# A nanobody against a DUF4124 domain-containing protein

The target is a DUF4124 domain-containing protein from Pseudomonadaceae.

Target sequence: MHHLLCCLLLLPAIAGAQIYRWTDAQGQVHFSETPREGAEAVSVKPQVVERDQATREREARTEKIHDARRQEQAAAADKAEAAREQRQKRCGQWRDQQGQLSHGGPYYRLDERGERQYYTDQQIDSFRRKLAESLARDCN

Starting nanobody, numbered sequentially along the chain: QLQLVESGGGLVQAGGSMRLSCAASRNIDDFYSGWHRQAPGKQRELVAKIIIISTDYADSVKGRFTISRDNTKNTVYLQMNSLKVEDTAVYYCAAREDSSGDLYWGQGTQVTVSS

Backbone model:
């Protein structure tokens, strides 16, 4: 039955660990966390190593450098991902245009009056070549 | 460096028409030409684009606006018909530089549609 022990464990009694001290037959002093006959209880606070100010400042600077490096790496990764997504979108658009240019014509654009201006076969062949080169260069 | 100069903007009555022109200082890449706009307090949005031979339009302007290009004049046009007050914005030309694929922007031209 551990009900009372669970409640006691929630208290901050951990901060006052007990050390027992005794002297053996040879005159040597011993310390133990286990009580034994003849041992004297020693009141000891857990040692919190107090760092000097220079040590704390060096550790803070190191953590700041690591934080800055992590932020730079994350920003570089986000920029690289955005650039990759933009390239993929552009390549998708170019592949769609390549598919449209594989059909027989005629091909045209509208002028400012809404009238059709047809591309020549030479113009369309030029577009096909430029598009194939751009896809090969940027979209492998 | 590629420079784009827009012209043709101004004040127009709702229901009216206007043509914007964008003159390029060098040959434009045939892969991309476009018009964008920015209304007061809003982000810049695509209005119309040409990718090689395909055109595409924002839903809000389909059937009213027509993008076109004259390669002999190195000029991109936006014909705007049936103008609405919500079309009021600064209109920017965009084109891609041939050698790098970089996108360049004009300085913009104001279009104001009054009711």
């Amino acid at each position: 039955m551990h009900h009372l022990l669970c409640c006691l464990l929630l208290l901050p009694a951990i901060a006052g660990a007990q050390i027992y001290r005794w002297t053996d037959a040879q005159g040597q002093v011993h310390f133990s966390e286990t009580p034994r006959e003849g041992a004297e209880a020693v009141s000891v606070k857990p040692q919190v190593v107090e760092r000097d100010q220079a040590t704390r400042e060096r550790e803070a600077r190191t953590e700041k450098i690591h934080d800055a490096r992590r932020q730079e790496q994350a920003a570089a990764a986000d920029k690289a991902e955005a650039a990759r997504e933009q390239r993929q979108k552009r390549c998708g658009q170019w592949r769609d245009q390549q598919g449209q240019l594989s059909h027989g014509g005629p091909y045209y654009r509208l002028d400012e009056r809404g009238e059709r201006q047809y591309y020549t076969d030479q113009q369309i062949d030029s577009f096909r070549r430029k598009l194939a080169e751009s896809l090969a260069r940027d979209c492998n | 460096q590629l420079q784009l100069v827009e012209s043709g903007g101004g004040l127009v009555q709702a229901g009216g028409s206007m043509r914007l022109s964008c003159a390029a200082s060098r040959n434009i890449d045939d892969f991309y030409s476009g018009w964008h706009r920015q209304a007061p307090g809003k982000q810049r949005e695509l209005v119309a684009k040409i990718i090689i031979i395909s055109t595409d339009y924002a839903d809000s302007v389909k059937g009213r606006f027509t993008i076109s290009r004259d390669n002999t004049k190195n000029t991109v046009y936006l014909q705007m018909n049936s103008l609405k007050v919500e079309d009021t914005a600064v209109y920017y030309c965009a084109a891609r530089e041939d050698s790098s694929g970089d996108l360049y922007w004009g300085q913009g031209t104001q279009v104001t549609v009054s009711s």

All structures and binding changes here are computed predictions, not measurements.

## CDR1 and CDR2

Trial 1 introduces F31Y into the binder, which lowers its predicted affinity for the target. The mutation only adds a hydroxyl to a CDR1 ring. Neither the starting design nor this variant can be placed reliably on the target, so contacts cannot explain the loss.

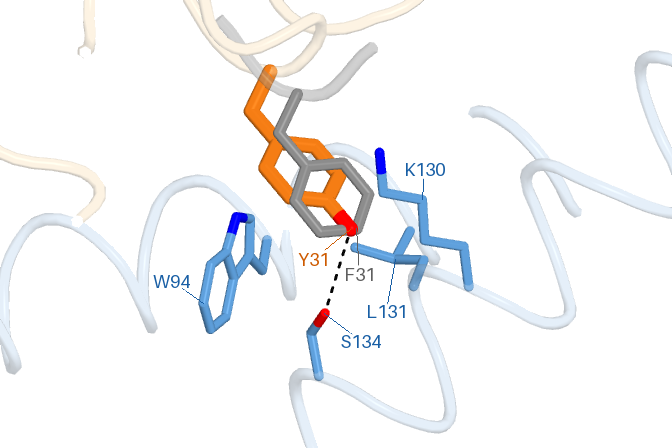
Binder mutation F31Y with target W94, K130, L131 and S134; in close-ups the old side chain is gray, the new one orange and the target's residues blue. Only one of the repeated predictions is pictured each time, with dashes for its possible hydrogen bonds; a bond that most other predictions lack is treated as absent in the text.

Trial 2 combines F31D with I52S, and the computed binding is weaker. Both mutations trade a hydrophobic side chain for a small polar one, perhaps leaving less surface to bury, but the docking remains uncertain.

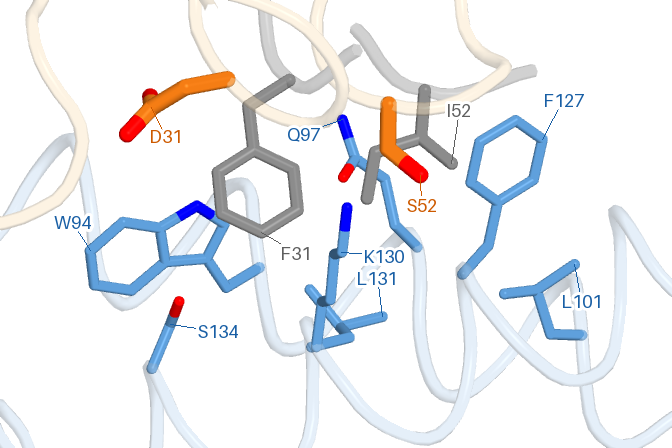
F31D and I52S, with target W94, Q97, F127 and K130.

If I51Q and I53H are made, as in trial 3, the binder is expected to bind worse. CDR2 becomes more polar, again without a trustworthy pose to interpret. The starting design remains the incumbent, the best so far.

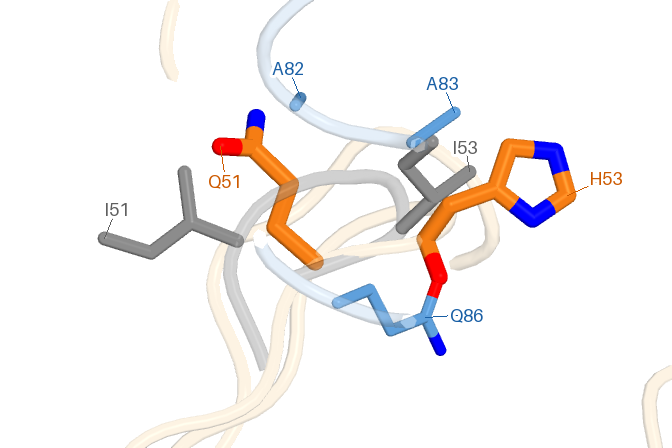
I51Q and I53H, with the old binder laid onto the new pose beside target A82, A83 and Q86.

## The loops facing the target's helices

In trial 4, S99Y leaves predicted engagement comparable to the incumbent's. The variant does adopt a defined pose, with its CDR3 tyrosine lying against target W94, K130 and S134. A ring is a reasonable partner for an indole and a lysine's aliphatic stem, but it brings no clear advantage here and is not kept.

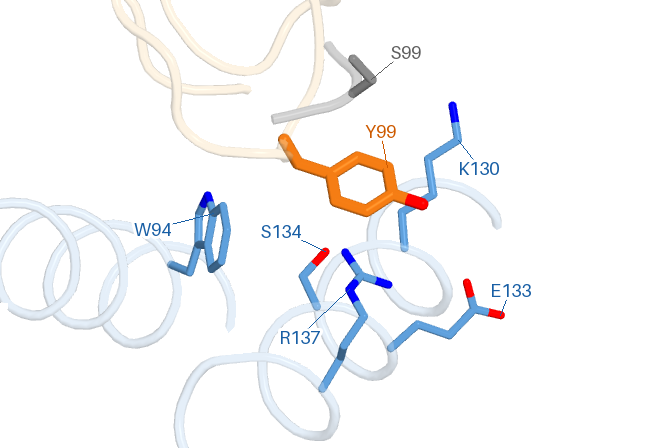
S99Y, with the old binder laid onto the new pose beside target W94, K130 and S134.

For I51M, in trial 5, the predicted verdict is favorable. Where the starting design has no settled orientation, this one docks with binder M51 against Q97 on a target helix. Methionine is still hydrophobic but is unbranched and flexible, which may let it fit along the glutamine more easily. This variant becomes the incumbent.

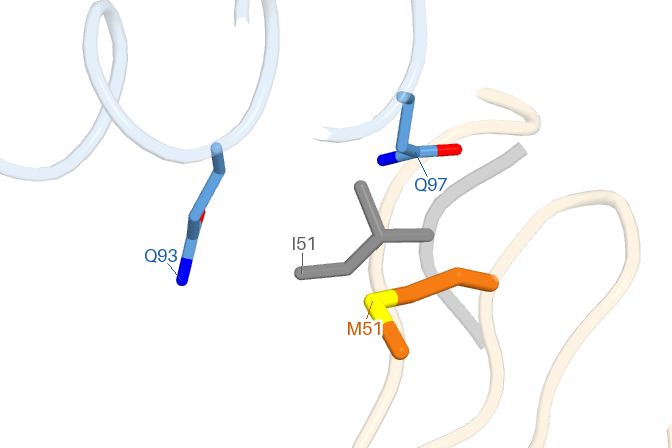
I51M, with target Q93 and Q97.

Introducing I50W and G101W in trial 6 lowers predicted affinity. In the incumbent, binder I50 has no consistent partner and binder G101 only grazes target R90. With both tryptophans the pose becomes uncertain. The added bulk may be hard to accommodate, though this trial cannot say at which site.

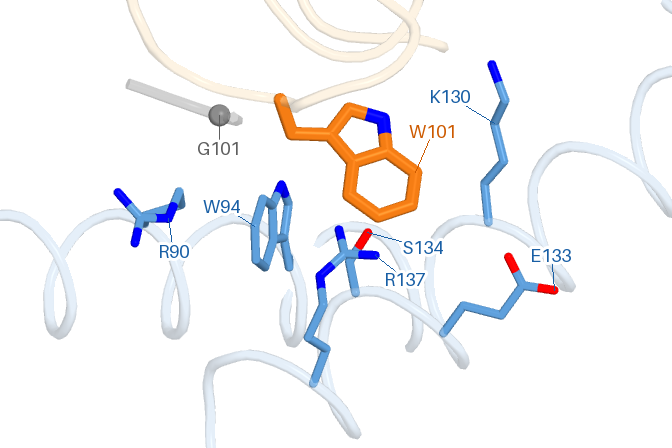
G101W, with target R90, W94, K130 and S134.

Trial 7 pairs R96E with S99Y, and binding is computed to weaken. Binder R96 lies against target R90, despite their shared positive charge, and hydrogen bonds to target Q93. The glutamate loses that bond and only brushes target R90 and W94. Binder S99 scarcely reaches target R137, whereas the tyrosine meets target W94, K130 and L131, with backbone hydrogen bonds to S134 and R137.

However, the pose shifts, and binder F31 loses its hold on target W94 and Q97. The new contacts apparently do not repay those given up.

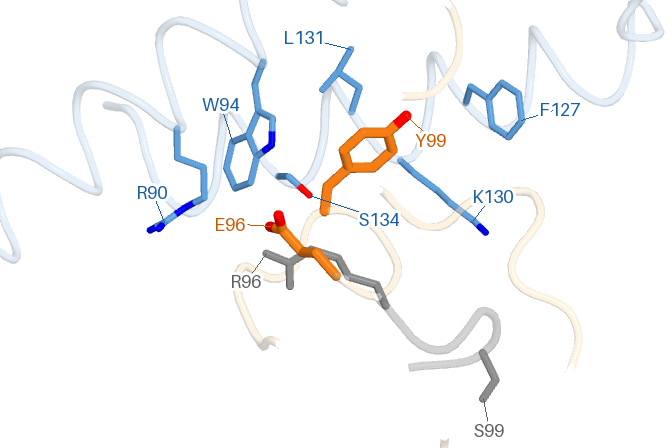
R96E and S99Y, with the old binder laid onto the new pose beside target R90, W94, K130 and L131.

With D30M and R96S, in trial 8, the binder is expected to bind far worse. Binder D30 rests against target F127 in the incumbent, and serine is probably too short to replace the arginine's bond to target Q93. No reliable pose survives, and either mutation could be responsible.

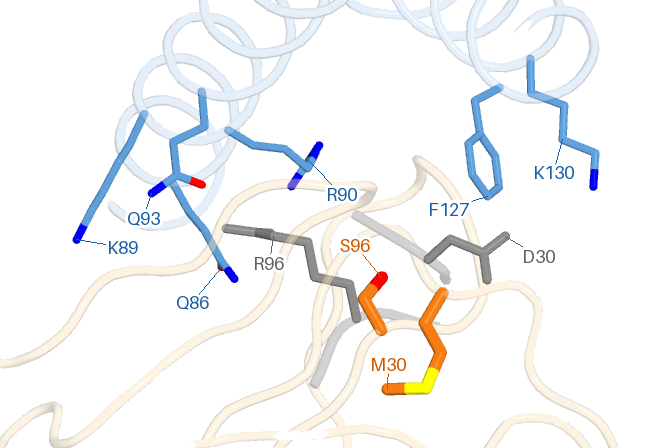
D30M and R96S, with target R90, Q93, F127 and K130.

## The start of CDR2 and the neighboring loops

Trial 9 tests I50W alone, and predicted engagement falls far below the incumbent's. Although the isoleucine makes no steady target contact, replacing it leaves the docking unresolved. This suggests that I50W is enough to account for the loss in trial 6.

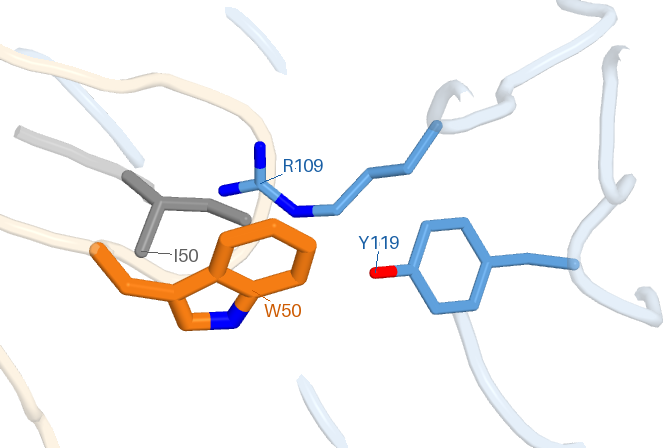
I50W, with target R109 and Y119.

For F31L with M51W, in trial 10, the prediction is unfavorable. Binder F31 nestles among target W94, Q97, K130 and L131, with a backbone hydrogen bond to Q97, which binder M51 also touches. The variant cannot be placed with confidence. Leucine may fill the ring's space poorly, or tryptophan may crowd the methionine's site.

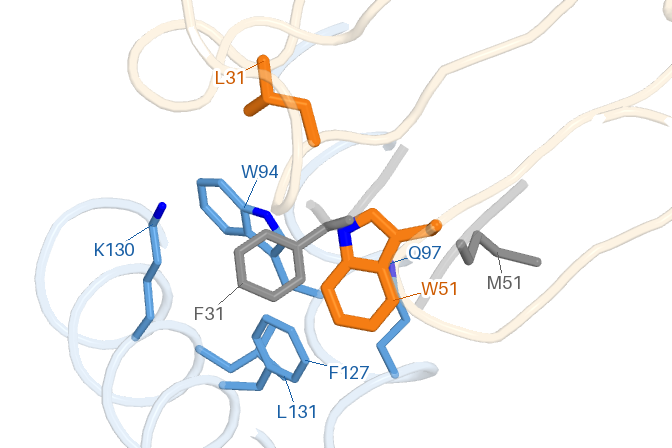
F31L and M51W, with the variant laid onto the earlier pose beside target W94, Q97, K130 and L131.

Introducing I50W and R96E together in trial 11 raises predicted affinity. Binder W50 now lies against R109 on a target strand, a familiar pairing of indole and arginine, and binder M51 and S54 gain backbone hydrogen bonds to the same residue. Binder E96 preserves the hydrogen bond to target Q93 while removing a positive charge beside target R90. CDR1 gives up some contact, including that of binder F31 with target W94.

I50W is strongly harmful with arginine at 96, and R96E loses when paired with S99Y, so the benefit seems to depend on the combination. Perhaps relieving the repulsion permits a seating in which the tryptophan is useful. Both mutations are carried forward.

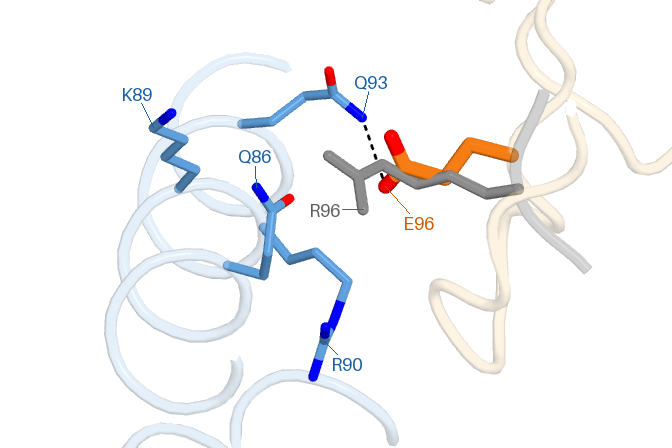
R96E, with target Q86, K89, R90 and Q93.

## Around target W94 and K130

Trial 12 makes D30K and G101R, and computed binding is far weaker. In the incumbent, binder D30 forms a salt bridge with target K130, while binder G101 lightly touches target R90 and W94. Both mutations put positive charge near positive target residues, so repulsion is a plausible reason that the pose becomes uncertain.

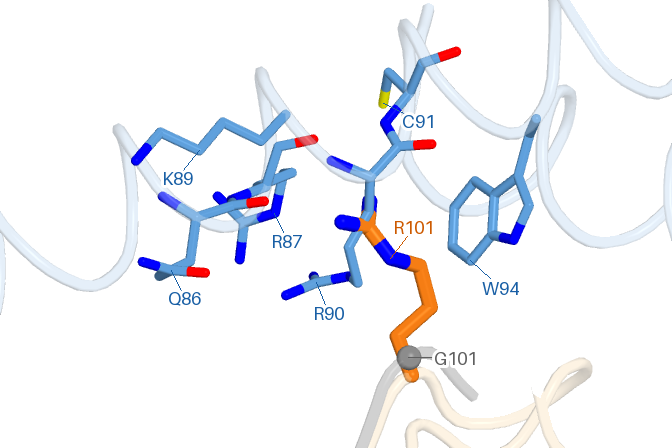
G101R, with the variant laid onto the earlier pose beside target R87, K89, R90 and W94.

If D98F and S99Y are made, as in trial 13, the binder is predicted to bind better. Binder D98 has a salt bridge to target K130 and a backbone hydrogen bond to target W94. Phenylalanine exchanges these for a seat among target W94, F127, K130 and L131, a largely nonpolar patch between helices. Binder position 99 trades backbone hydrogen bonds to target S134 and R137 for one to R90, and its new ring leans on target K130.

Elsewhere, binder Y32 gains a hydrogen bond to target Q97, and framework R19 gains one to the backbone of target E112, while CDR2 loses some contacts. Burying the phenylalanine is an attractive explanation, but D98F is not tested alone. The pair joins the incumbent.

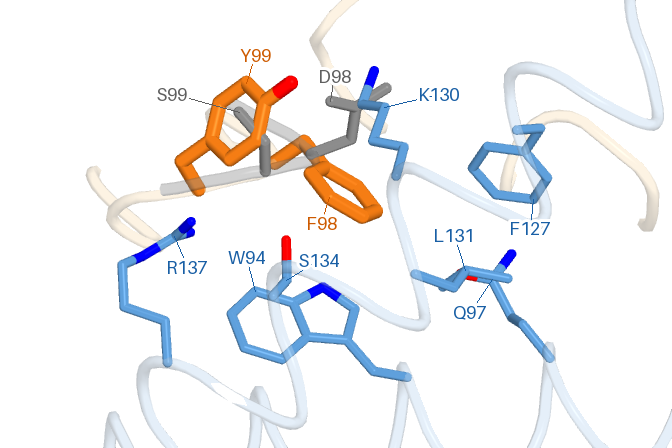
D98F and S99Y, with target W94, F127, K130 and L131.

## Around target Q97, R109 and Y119

In trial 14, I52L and I53L sharply reduce predicted engagement. Binder L52 retains the isoleucine's contact with target F127 and its backbone hydrogen bond to target Y119. Binder L53 still meets target L101 and Y107, but leaves F127 for Q100 and Y119. The pose shifts, and binder R19 loses its bond to target E112. Since hydrophobicity hardly changes, side-chain shape probably matters at one or both positions.

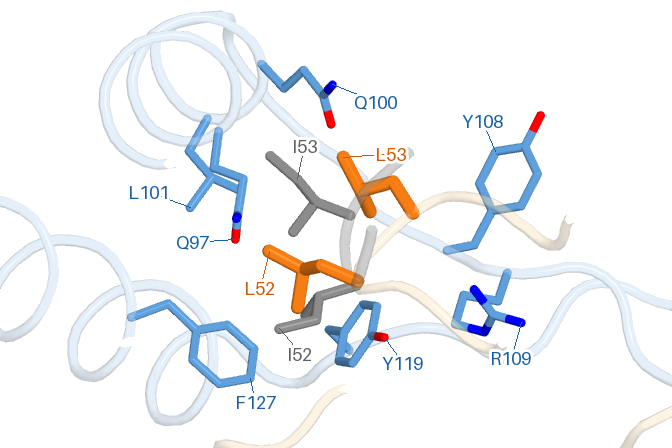
I52L and I53L, with target Q100, L101, Y119 and F127.

For Y32Q with I52F, in trial 15, the computed verdict is strongly unfavorable. Binder Y32 both lies against target Q97 and hydrogen bonds to it, whereas glutamine only skims target Q93 and Q97. Binder F52 keeps the isoleucine's contacts and adds a backbone hydrogen bond to target R109, but binder M51 and S54 lose their bonds to target Q97 and Q100. A looser grip on that helix may explain the loss, though neither mutation is isolated.

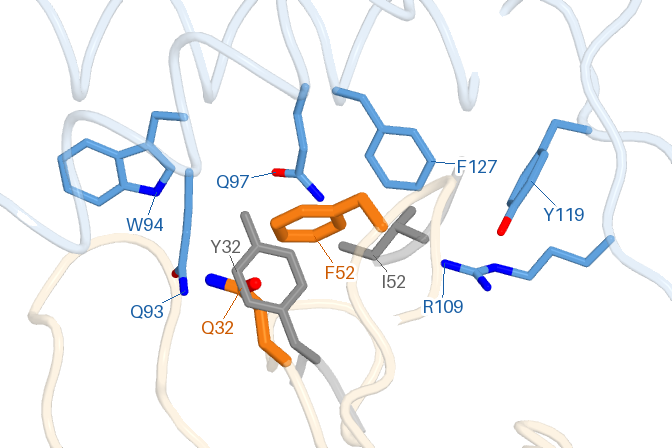
Y32Q and I52F, with target Q93, Q97, R109, Y119 and F127.

Introducing W50I and Y99G in trial 16 greatly lowers predicted affinity. The restored isoleucine loses the tryptophan's contact with target R109. Glycine gives up the tyrosine's contacts with target R90 and K130, making a backbone hydrogen bond to target R137 instead. The pose shifts and binder Y32 leaves target Q97, suggesting that one or both of the removed rings help set the binder's orientation.

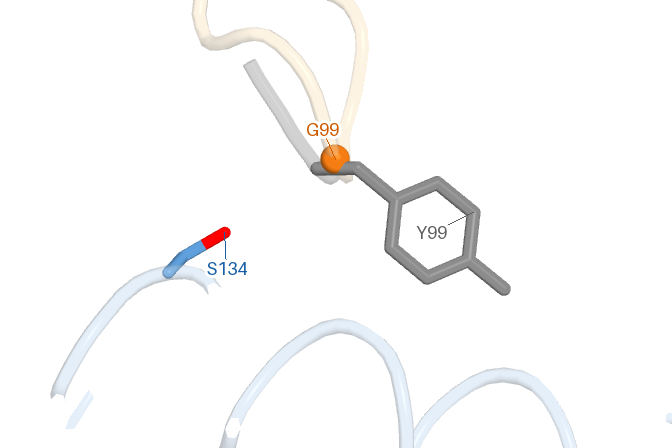
Y99G, with the old binder laid onto the new pose beside target S134.

## The whole interface

The best design is that of trial 13, carrying I50W, I51M, R96E, D98F and S99Y. It is predicted to bind far better than the start, with moderate confidence in the modelled interface.

Final sequence: QLQLVESGGGLVQAGGSMRLSCAASRNIDDFYSGWHRQAPGKQRELVAKWMIISTDYADSVKGRFTISRDNTKNTVYLQMNSLKVEDTAVYYCAAEEFYSGDLYWGQGTQVTVSS

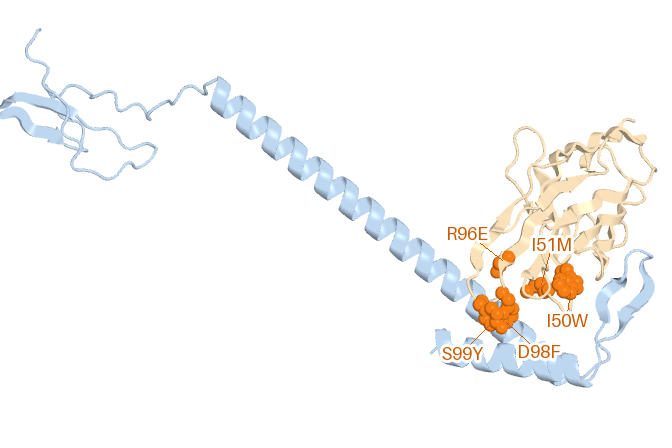
The final complex, with the target pale blue, the binder pale orange and the side chains that differ from the start as orange spheres.

The predictions favor aromatic side chains at binder positions 98 and 99, with phenylalanine in the patch formed by target W94, F127, K130 and L131, and tyrosine beside target K130. In CDR2 they favor a flexible methionine at 51, near target Q93 and Q97, and the original isoleucines at 52 and 53, which together cover target L101, Y107 and F127. Tryptophan at binder position 50 suits target R109, but is favored only alongside glutamate at 96.

Around this core, the modelled interface pairs acidic binder residues with basic target ones: D30 with K130, and E96 with K89. Binder Y32, S54 and E96 hydrogen bond to the target's helical glutamines, while framework R19, S68 and R69 bond to the target backbone from L110 to E112.

The predictions disfavor positive charge at binder positions 30 and 101, polar replacements across 51 to 53, leucines at 52 and 53, and removal of the rings at 32, 50 and 99. These warnings come from paired mutations, so they apply more firmly to the combinations tried than to any single residue.